The target is an ArsR/SmtB family transcription factor from Nocardiopsis. The site is a largely helical surface where leucines and alanines form a nonpolar patch, bordered by loops and charged side chains.

The target sequence is MDRTHLDERSDEAVSGRPSSPGAEPAYSPERADDIASLLKAAADPTRLRLLHAIATAPGGQAYVQDLVATLEVSQPTASHHLRKLLDAGLLERRREGKRSWYSLSTDRGSALRDLLGLSDTST

The starting point is a 70-residue, three-helix minibinder: SEEEIEEAMKFIEEIVEEVKSGKATWEDIKKKVRKFIRKNPGHSVGGAVAAVIAIVFMKALEEEEKKKKN

Folding the sequences together gives this model.
């Protein structure tokens, strides 16, 4: 079965369309385990504080030294957790010389807007 | 605050349990996240939680598509 559907209502983030009950795309048990594992990577008090600080930072990205100062944790502690979040795919890192900035992993627009119920926010 | 972090941790665990049930759709999860944000005015981590959940679900759906393509 190479192609069974023409992808009209595939699992892509299509907001604003009501879905039929009982026919919603479900994820396999393997995907459910993956989702749970990634969510558990974020389910740590320090990691949530880092994620929050990054999400609320100007421009949606935060410098490591600002995160350290804001959270009042050591830089090695912050770097450890940032690494875990980066490896889990929850963050993206940008390097400029000796400095690193972190932002939430992509998809800053479609999925997050859909999740928050924002459908027509312009740039 | 520590109370907001604790609430966020509990909410994420709730989402994990829903996901493990195998019956939670992306729409169901979105509704729960919106409700969490609305119930917790001034919740400093709500947006971050929403972003994390969005990212995780998109990655999982991409993995499902890769599995079908080989």
């Amino acid at each position: 079965m190479d192609r069974t559907h023409l992808d009209e209502r595939s699992d892509e983030a299509v907001s604003g369309r009501p879905s039929s009950p009982g026919a919603e795309p479900a994820y396999s048990p393997e995907r459910a385990d993956d989702i749970a594992s990634l969510l558990k990577a974020a389910a740590d008090p320090t990691r949530l504080r880092l994620l929050h600080a990054i999400a609320t930072a100007p421009g949606g990205q935060a410098y490591v030294q600002d995160l350290v100062a804001t959270l009042e944790v050591s830089q090695p502690t912050a770097s450890h957790h940032l690494r875990k979040l980066l490896d889990a795919g929850l963050l993206e890192r940008r390097r400029e010389g000796k400095r690193s900035w972190y932002s939430l992993s992509t998809d800053r627009g479609s999925a997050l807007r859909d999740l928050l119920g924002l459908s027509d926010t312009s740039t | 605050s520590e109370e907001e972090i604790e609430e966020a941790m509990k909410f994420i665990e709730e989402i994990v349990e829903e996901v493990k049930s195998g019956k939670a759709t992306w729409e169901d999860i979105k509704k729960k996240v919106r409700k969490f944000i609305r119930k917790n005015p001034g919740h400093s981590v709500g947006g971050a939680v929403a972003a994390v959940i969005a990212i995780v679900f998109m990655k999982a759906l991409e993995e499902e598509e890769k599995k079908k393509k080989n």

All structures and outcomes here are computed predictions, untested by experiment. Each design edits the running best, initially the starting binder. Edited residues belong to the binder, and the residues they touch belong to the target.

The first design combines I15L, L61F and E65L. In the binder's first helix, Ile15 rests on the target's Leu39, while Leu61 and Glu65 in the third have no steady partner. Once these edits are introduced, predicted binding is neither tighter nor weaker, and they are dropped. Leu15 only grazes Leu39, and the other new side chains find no lasting contact, so their nonpolar surface probably goes unused.

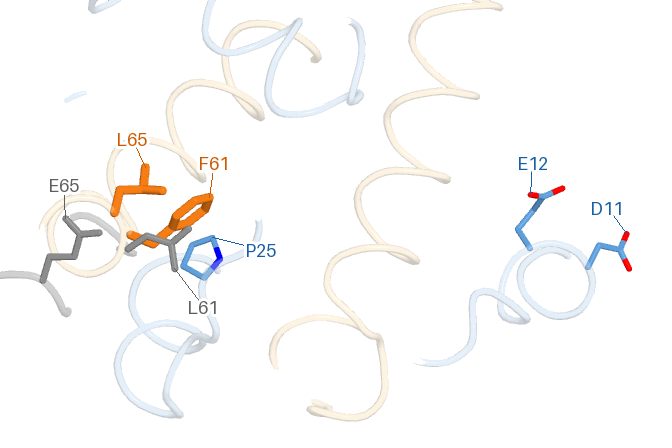
L61F and E65L with the target's Asp11, Glu12 and Pro25; close-ups show old side chains in gray, new ones in orange and target residues in blue. These views use one predicted model apiece and draw its polar contacts as dashes; the description keeps to bonds found in a majority of the models.

Next come A8K in the first helix and E27P in the second, where Ala8 brushes the target's Leu48 and Glu27 brushes its Glu24. This binder is predicted to underperform the running best. Lys8 still skims Leu48 and Pro27 has no partner, so the contacts do not explain the decline.

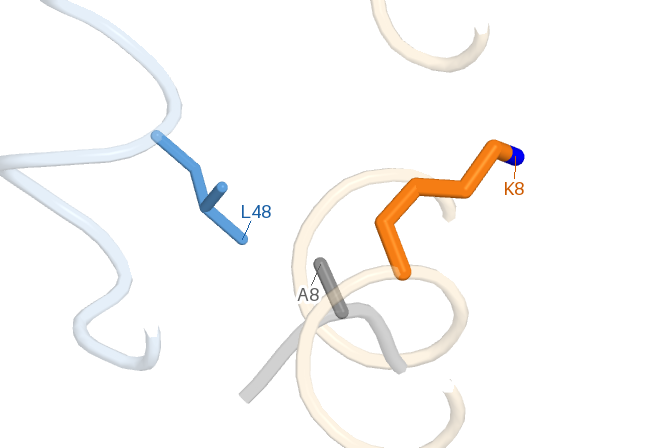
A8K beside the target's Leu48.

A50V and V56F enlarge two third-helix residues. Ala50 lies against Leu115 and Leu116, and Val56 against Ile35, Leu38 and Leu39. In this variant, modelled recognition of the target is poorer. Val50 shifts to Leu112, Phe56 loses Leu39, and the first helix lets go of Leu48. The added bulk may prop the surfaces apart.

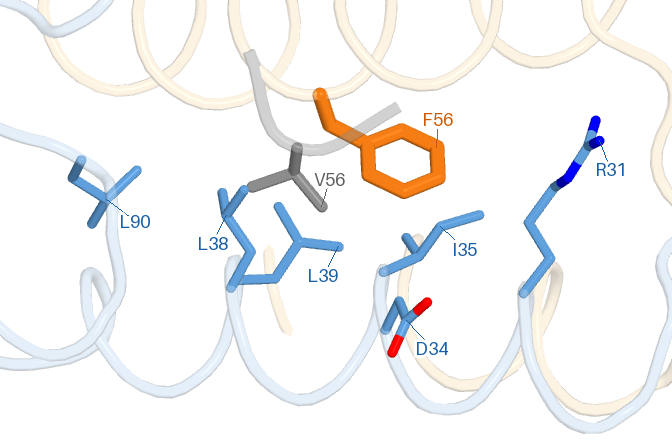
V56F with the target's Arg31, Asp34, Ile35, Leu38, Leu39 and Leu90.

E27D, V56A and E63D shorten the binder's peripheral Glu27, its Val56 in the nonpolar patch, and its Glu63, which leans on the target's Arg31. Predicted binding after these edits is about unchanged, and they are not kept. Ala56 retains valine's partners, suggesting that a small nonpolar group suffices. Asp27 makes no steady contact, and Asp63 holds Arg31 but approaches the like-charged Asp34.

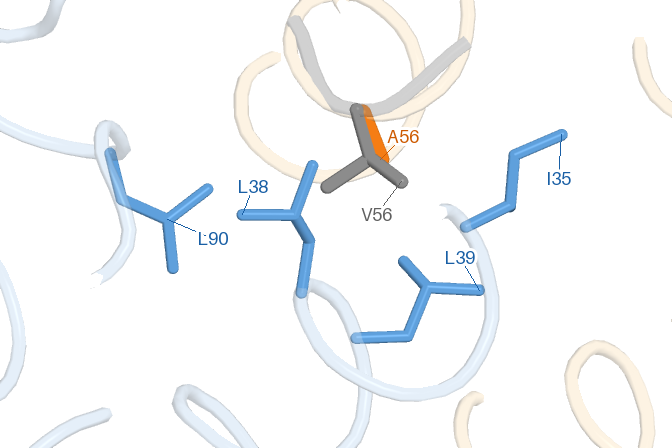
V56A among the target's Ile35, Leu38, Leu39 and Leu90.

V16W and M58F introduce aromatic rings. The first helix's Val16 touches Ala36, Leu39 and Lys40, and the third helix's Met58 touches Ala111. With both in place, the binder is predicted to become much weaker. Trp16 hydrogen-bonds to the backbone of Ala36 but loses Lys40, Phe58 adds Arg108, and the binder's Lys67 loses its salt bridge to Glu30. Either ring may be too bulky, despite the new contacts.

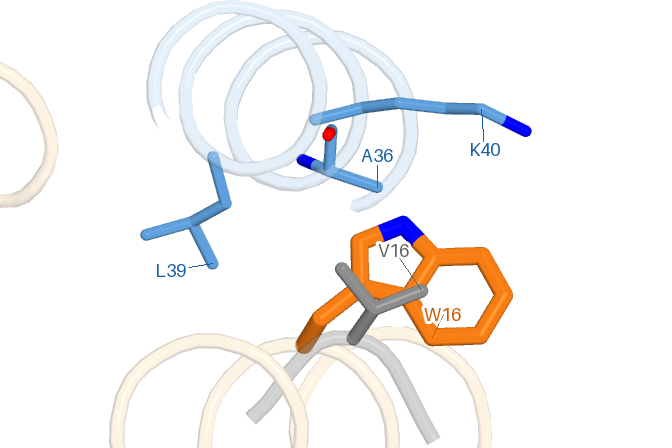
V16W with the target's Ala36, Leu39 and Lys40.

I55V and K59F lie a turn apart on the third helix. Ile55 meets Leu90 and Ser105, while Lys59 skirts Leu38, Ala88 and Gly89. The resulting binder falls behind the running best in predicted affinity. Val55 trades Ser105 for Arg108, Phe59 makes only glancing contact, and the bridge to Glu30 again disappears. Valine may fill the space less well.

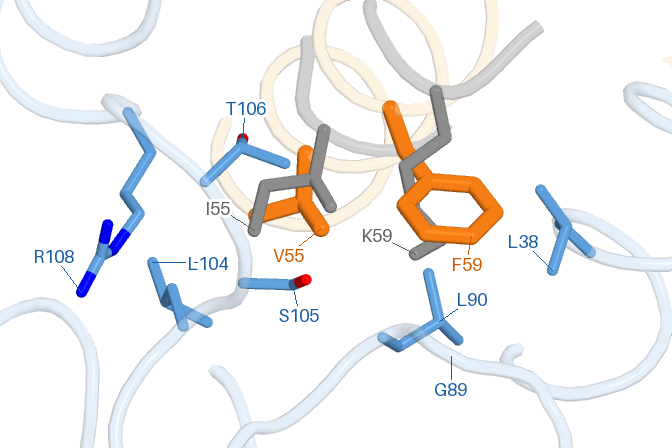
I55V and K59F with the target's Leu38, Gly89, Leu90, Leu104, Ser105, Thr106 and Arg108.

I55T revisits that isoleucine, alongside E64M. The binder's Glu64 hydrogen-bonds to Ser28 and forms a salt bridge with Arg31. Recognition is computed to be poorer in this variant. Thr55 makes the same trade as valine, and Met64 touches Tyr27 but cannot replace the carboxylate's polar bonds. Either edit could be responsible.

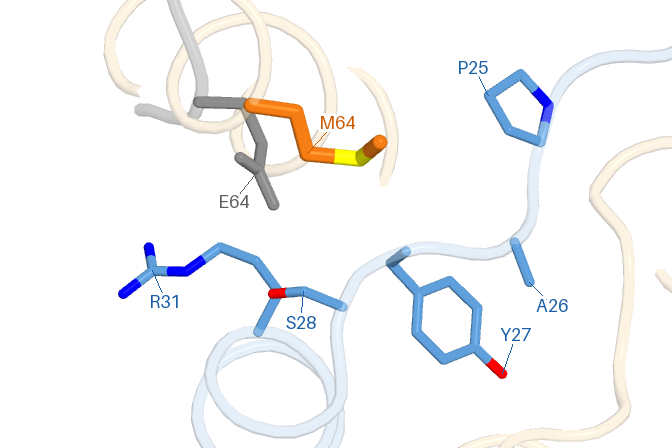
E64M with the target's Pro25, Ala26, Tyr27, Ser28 and Arg31.

A60V and L61I alter third-helix neighbours: Ala60 sits against Arg31 and Ile35, and Leu61 has no regular contact. Expected binding stays about level, so the starting binder remains the running best. Val60 keeps the same partners and Ile61 gains none, suggesting room for valine at position 60 but little benefit.

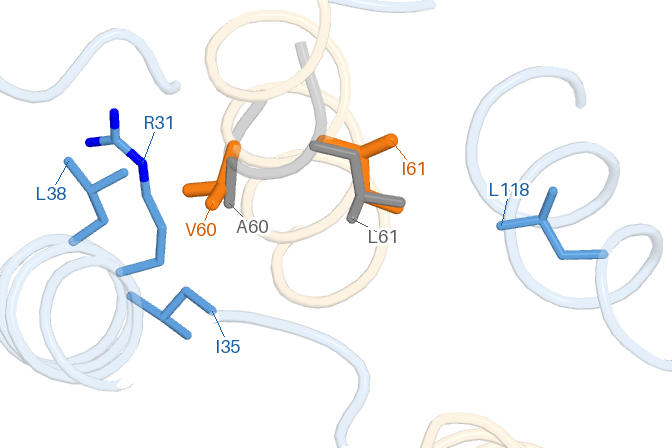
A60V and L61I, with the old binder laid onto the new pose, near the target's Arg31, Ile35, Leu38 and Leu118.

W26R and M58R replace the second helix's Trp26, which rests on Leu115, and Met58, which rests on Ala111. Once the arginines are introduced, the binder is predicted to be tighter, and it becomes the running best. Arg26 moves to Glu24, while Arg58 touches Thr106, hydrogen-bonds to Ser110 and forms a salt bridge with Asp114. A long, positive side chain plausibly suits this polar, acidic rim better than methionine or phenylalanine, though neither edit is tested alone.

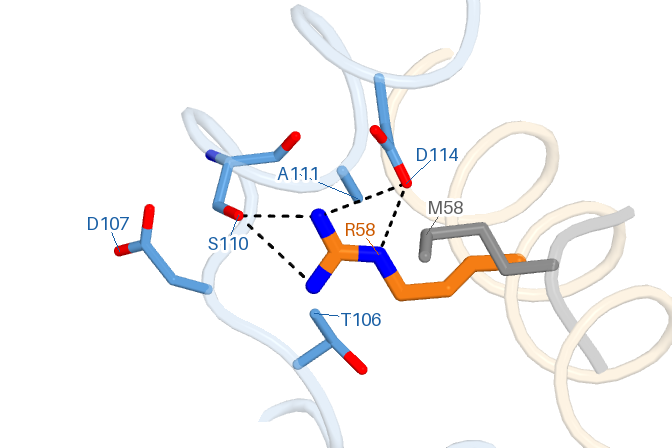
M58R with the target's Thr106, Asp107, Ser110, Ala111 and Asp114.

The next design combines K20L, V45L and A51G. The first helix's Lys20 touches Ala36, and in the third helix Val45 touches His52 and Ala51 touches Arg108. This binder is predicted to outbind the running best, and all three edits carry forward. Leu20 covers Ala32 as well as Ala36, Leu45 adds a backbone hydrogen bond to His52, and Gly51 only skims Arg108 and Leu112. Leucine likely suits the alanine surface and removes a charge that began near the target's Lys40, while glycine may let the helix settle closer.

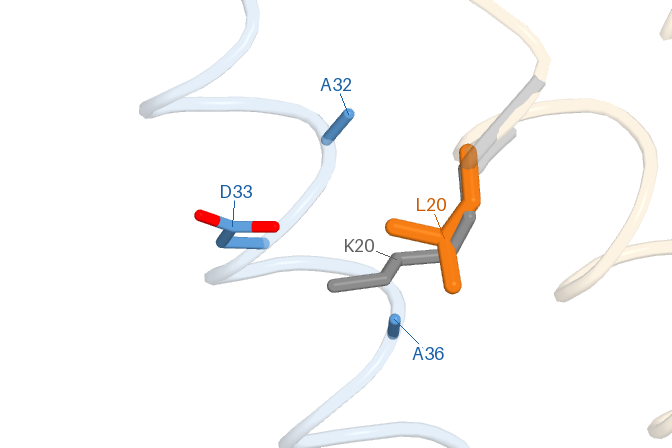
K20L with the target's Ala32, Asp33 and Ala36.

I55M and V56I return to the middle of the third helix. Ile55 now contacts Leu104, Thr106 and Arg108, and Val56 still contacts Ile35, Leu38 and Leu39. Modelled recognition remains intact but no better, so neither edit is retained. Met55 adds Ala111 and Ile56 adds Leu90, while the binder's Lys59 loses a hydrogen bond to the backbone of Gly89. Gains and losses may cancel.

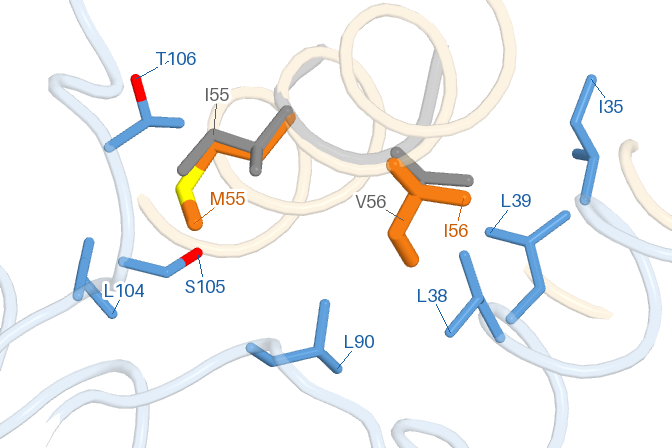
I55M and V56I with the target's Ile35, Leu38, Leu39, Leu90, Leu104, Ser105 and Thr106.

A54V and K67Y also fall on the third helix. Ala54 nestles against Ala111, Leu112 and Leu115, and Lys67 pairs with Glu30. Predicted binding after these edits is reduced. Val54 loses Ala111, Tyr67 cannot form the salt bridge, and the binder's Arg58 loses its hydrogen bond to Thr106. Crowding at position 54 and the missing charge are both plausible causes.

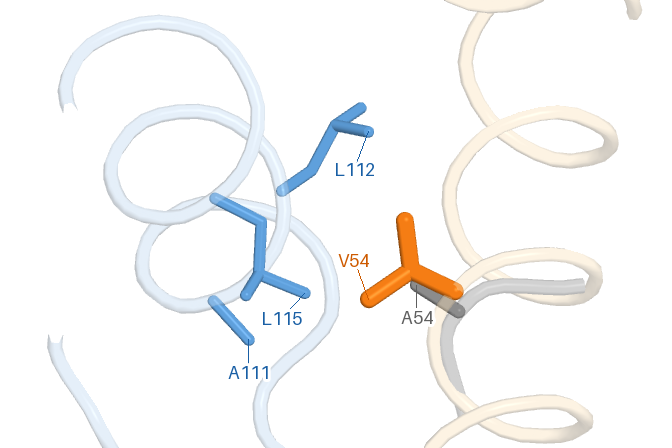
A54V with the target's Ala111, Leu112 and Leu115.

I55M and V56I appear again, now with I37L in the second helix, where Ile37 lightly touches Leu112 and Leu116. The binder is expected to be neither tighter nor weaker, and the running best stands. Leu37 only grazes Leu112, Met55 keeps isoleucine's partners, and Ile56 again reaches Leu90. These similar nonpolar side chains seem largely interchangeable here.

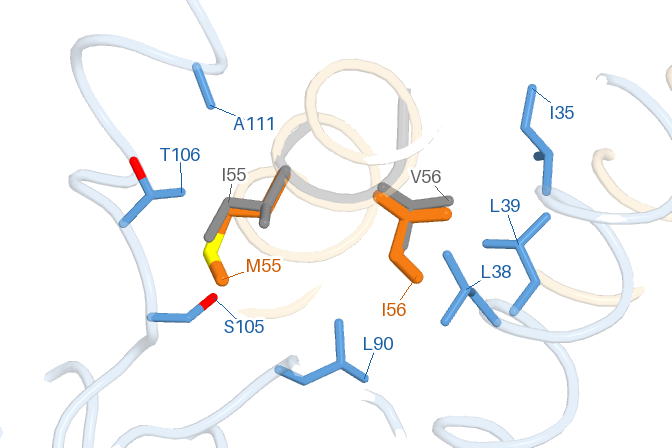
I55M and V56I with the target's Ile35, Leu38, Leu39, Leu90, Ser105, Thr106 and Ala111.

R26L, R58T and K67A remove positive charges. Arg26 now only brushes Glu24, Tyr27 and Leu115, while Arg58 bonds to Thr106, Ser110 and Asp114, and Lys67 to Glu30. This binder underperforms the running best in the prediction. Leu26 stays peripheral, Thr58 merely skims Ala111 and Leu115, and Ala67 has no partner. The lost polar bonds are the likely cost, though it cannot be divided among the edits.

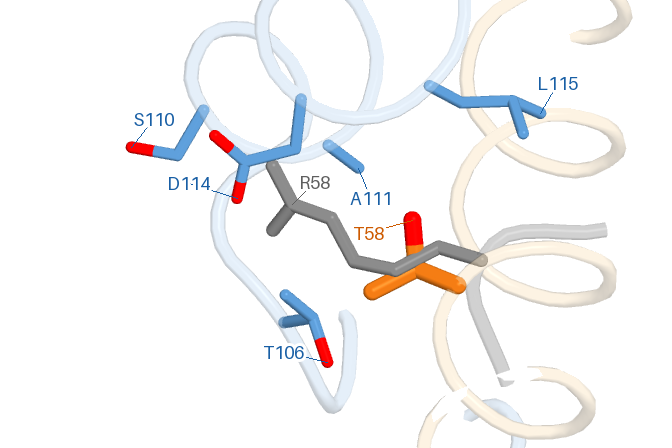
R58T with the target's Thr106, Ser110, Ala111, Asp114 and Leu115.

I5V and V52I shorten a first-helix residue and lengthen a third-helix one. Ile5 lies on Pro45 and Arg49, and Val52 on Leu51 and Leu90. Computed recognition is about the same, and the edits are set aside. Val5 keeps its partners and Ile52 exchanges Leu90 for Leu104, so both sites appear to tolerate a one-carbon change.

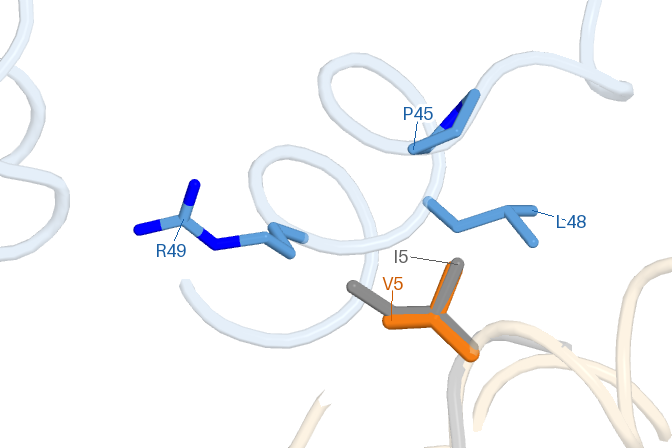
I5V with the target's Pro45, Leu48 and Arg49.

M9S, F57I and K67A come next. The first helix's Met9 spans Ala43, Asp44, Pro45 and Leu48, the third helix's Phe57 spans Tyr27, Ile35 and Leu115, and Lys67 pairs with Glu30. Binding is predicted to decline. Ser9 offers only a hydrogen bond to the backbone of Ala43, Ile57 keeps only Ile35, and the salt bridge is gone. New polar bonds from the binder's Glu2 and Glu4 apparently do not offset these losses.

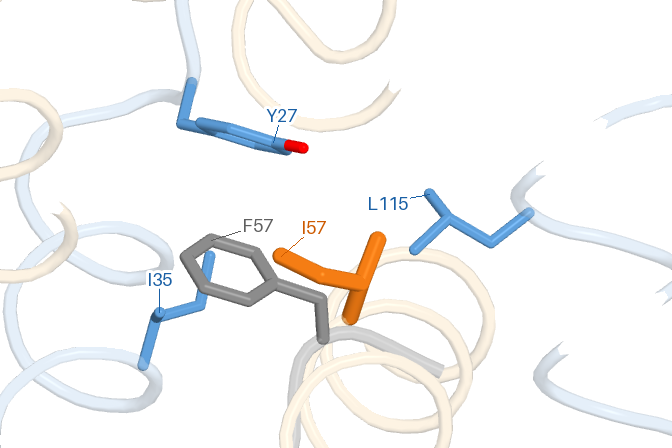
F57I with the target's Tyr27, Ile35 and Leu115.

L20F and F57M add a ring at one site and remove one at another. Leu20 covers Ala32 and Ala36, and Phe57 links Tyr27, Ile35 and Leu115. Once both are introduced, the modelled binder becomes much weaker. Phe20 loses Ala32, Met57 loses Ile35, and the binder's Arg58 and Lys59 shed hydrogen bonds. Like isoleucine, methionine seems unable to cover what phenylalanine does, although L20F may contribute too.

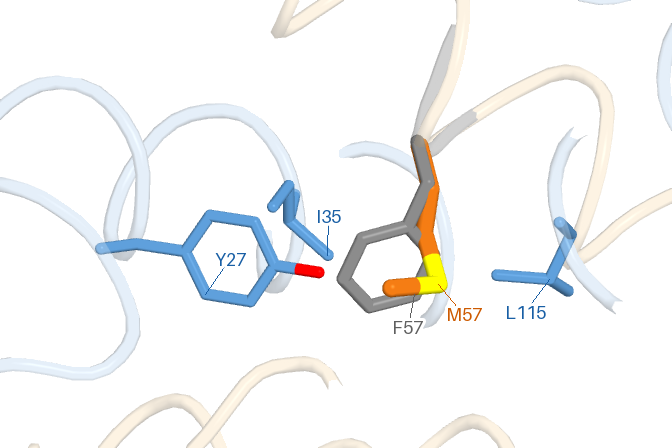
F57M with the target's Tyr27, Ile35 and Leu115.

V33A and R34Y sit in the second helix, where Val33 presses against Leu115 and Leu116 and Arg34 grazes Leu116. This binder is predicted to fall far short of the running best. Tyr34 gains firmer contact with Leu116, but Ala33 scarcely reaches either leucine, and Arg58 loses hydrogen bonds to the target's Thr106 and Ser110 backbone. A gap beside the leucines may loosen this whole side of the interface.

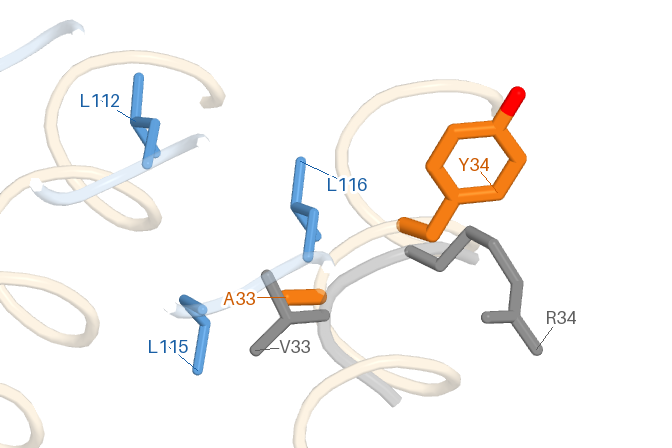
V33A and R34Y with the target's Leu112, Leu115 and Leu116.

T25H, A54W and V56N edit a loop and the third helix. Thr25 skims the target from Glu24 to Tyr27, Ala54 fits against Ala111, Leu112 and Leu115, and Val56 against Ile35, Leu38 and Leu39. In this variant, predicted recognition is far poorer. His25 remains marginal, Trp54 loses Leu112, Asn56 keeps only Leu38, and backbone hydrogen bonds to His52 vanish. Tryptophan probably overfills a tight spot, and a polar amide is ill suited to the nonpolar patch.

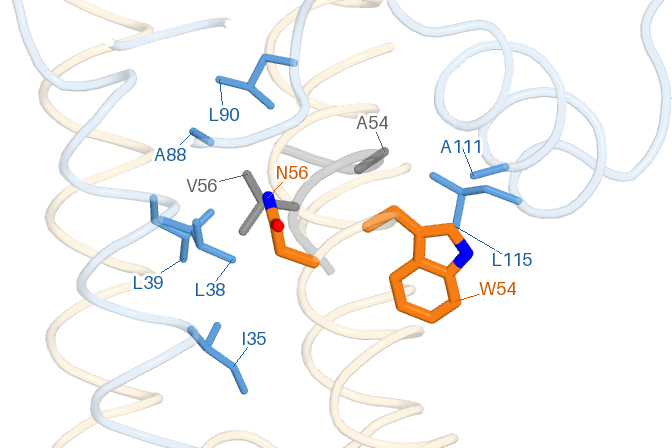
V56N and A54W with the target's Ile35, Leu38, Leu39, Ala88, Leu90, Ala111 and Leu115.

The best design overall carries K20L, W26R, V45L, A51G and M58R. It is predicted to bind better than the start, with a confidently modelled interface: SEEEIEEAMKFIEEIVEEVLSGKATREDIKKKVRKFIRKNPGHSLGGAVAGVIAIVFRKALEEEEKKKKN

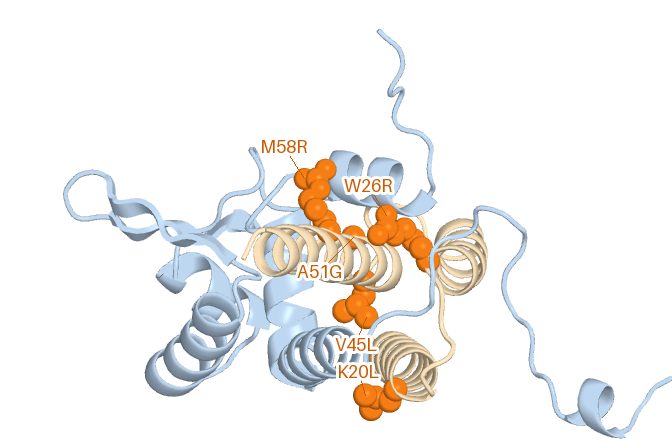
The whole final complex, with the target in pale blue, the binder in pale orange and side chains that differ from the start as orange spheres.

For this target, the predictions favor a closely fitted nonpolar core with polar bonds around its rim, though every edit was judged in combination. On the binder's first helix, they favor Met9, Ile12, Val16 and Leu20 along the target's surface from Ala32 to Leu48. Val33 covers the target's Leu115 and Leu116. The third helix does best with small residues at 51 and 54, isoleucine or methionine at 55, a small or medium aliphatic residue at 56, and phenylalanine at 57.

At the rim, the predictions favor the binder's Arg58 facing the target's Thr106, Ser110 and Asp114, Lys67 facing Glu30, Glu64 near Arg31, and Leu45 beside His52. They argue against large rings at binder positions 16, 20, 54 and 56, a polar residue at 56, shrinking 9, 33 or 55, and removing the positive charge at 58 or 67. Nonpolar swaps at 61 and 65, which have no steady target contact, bring no predicted gain.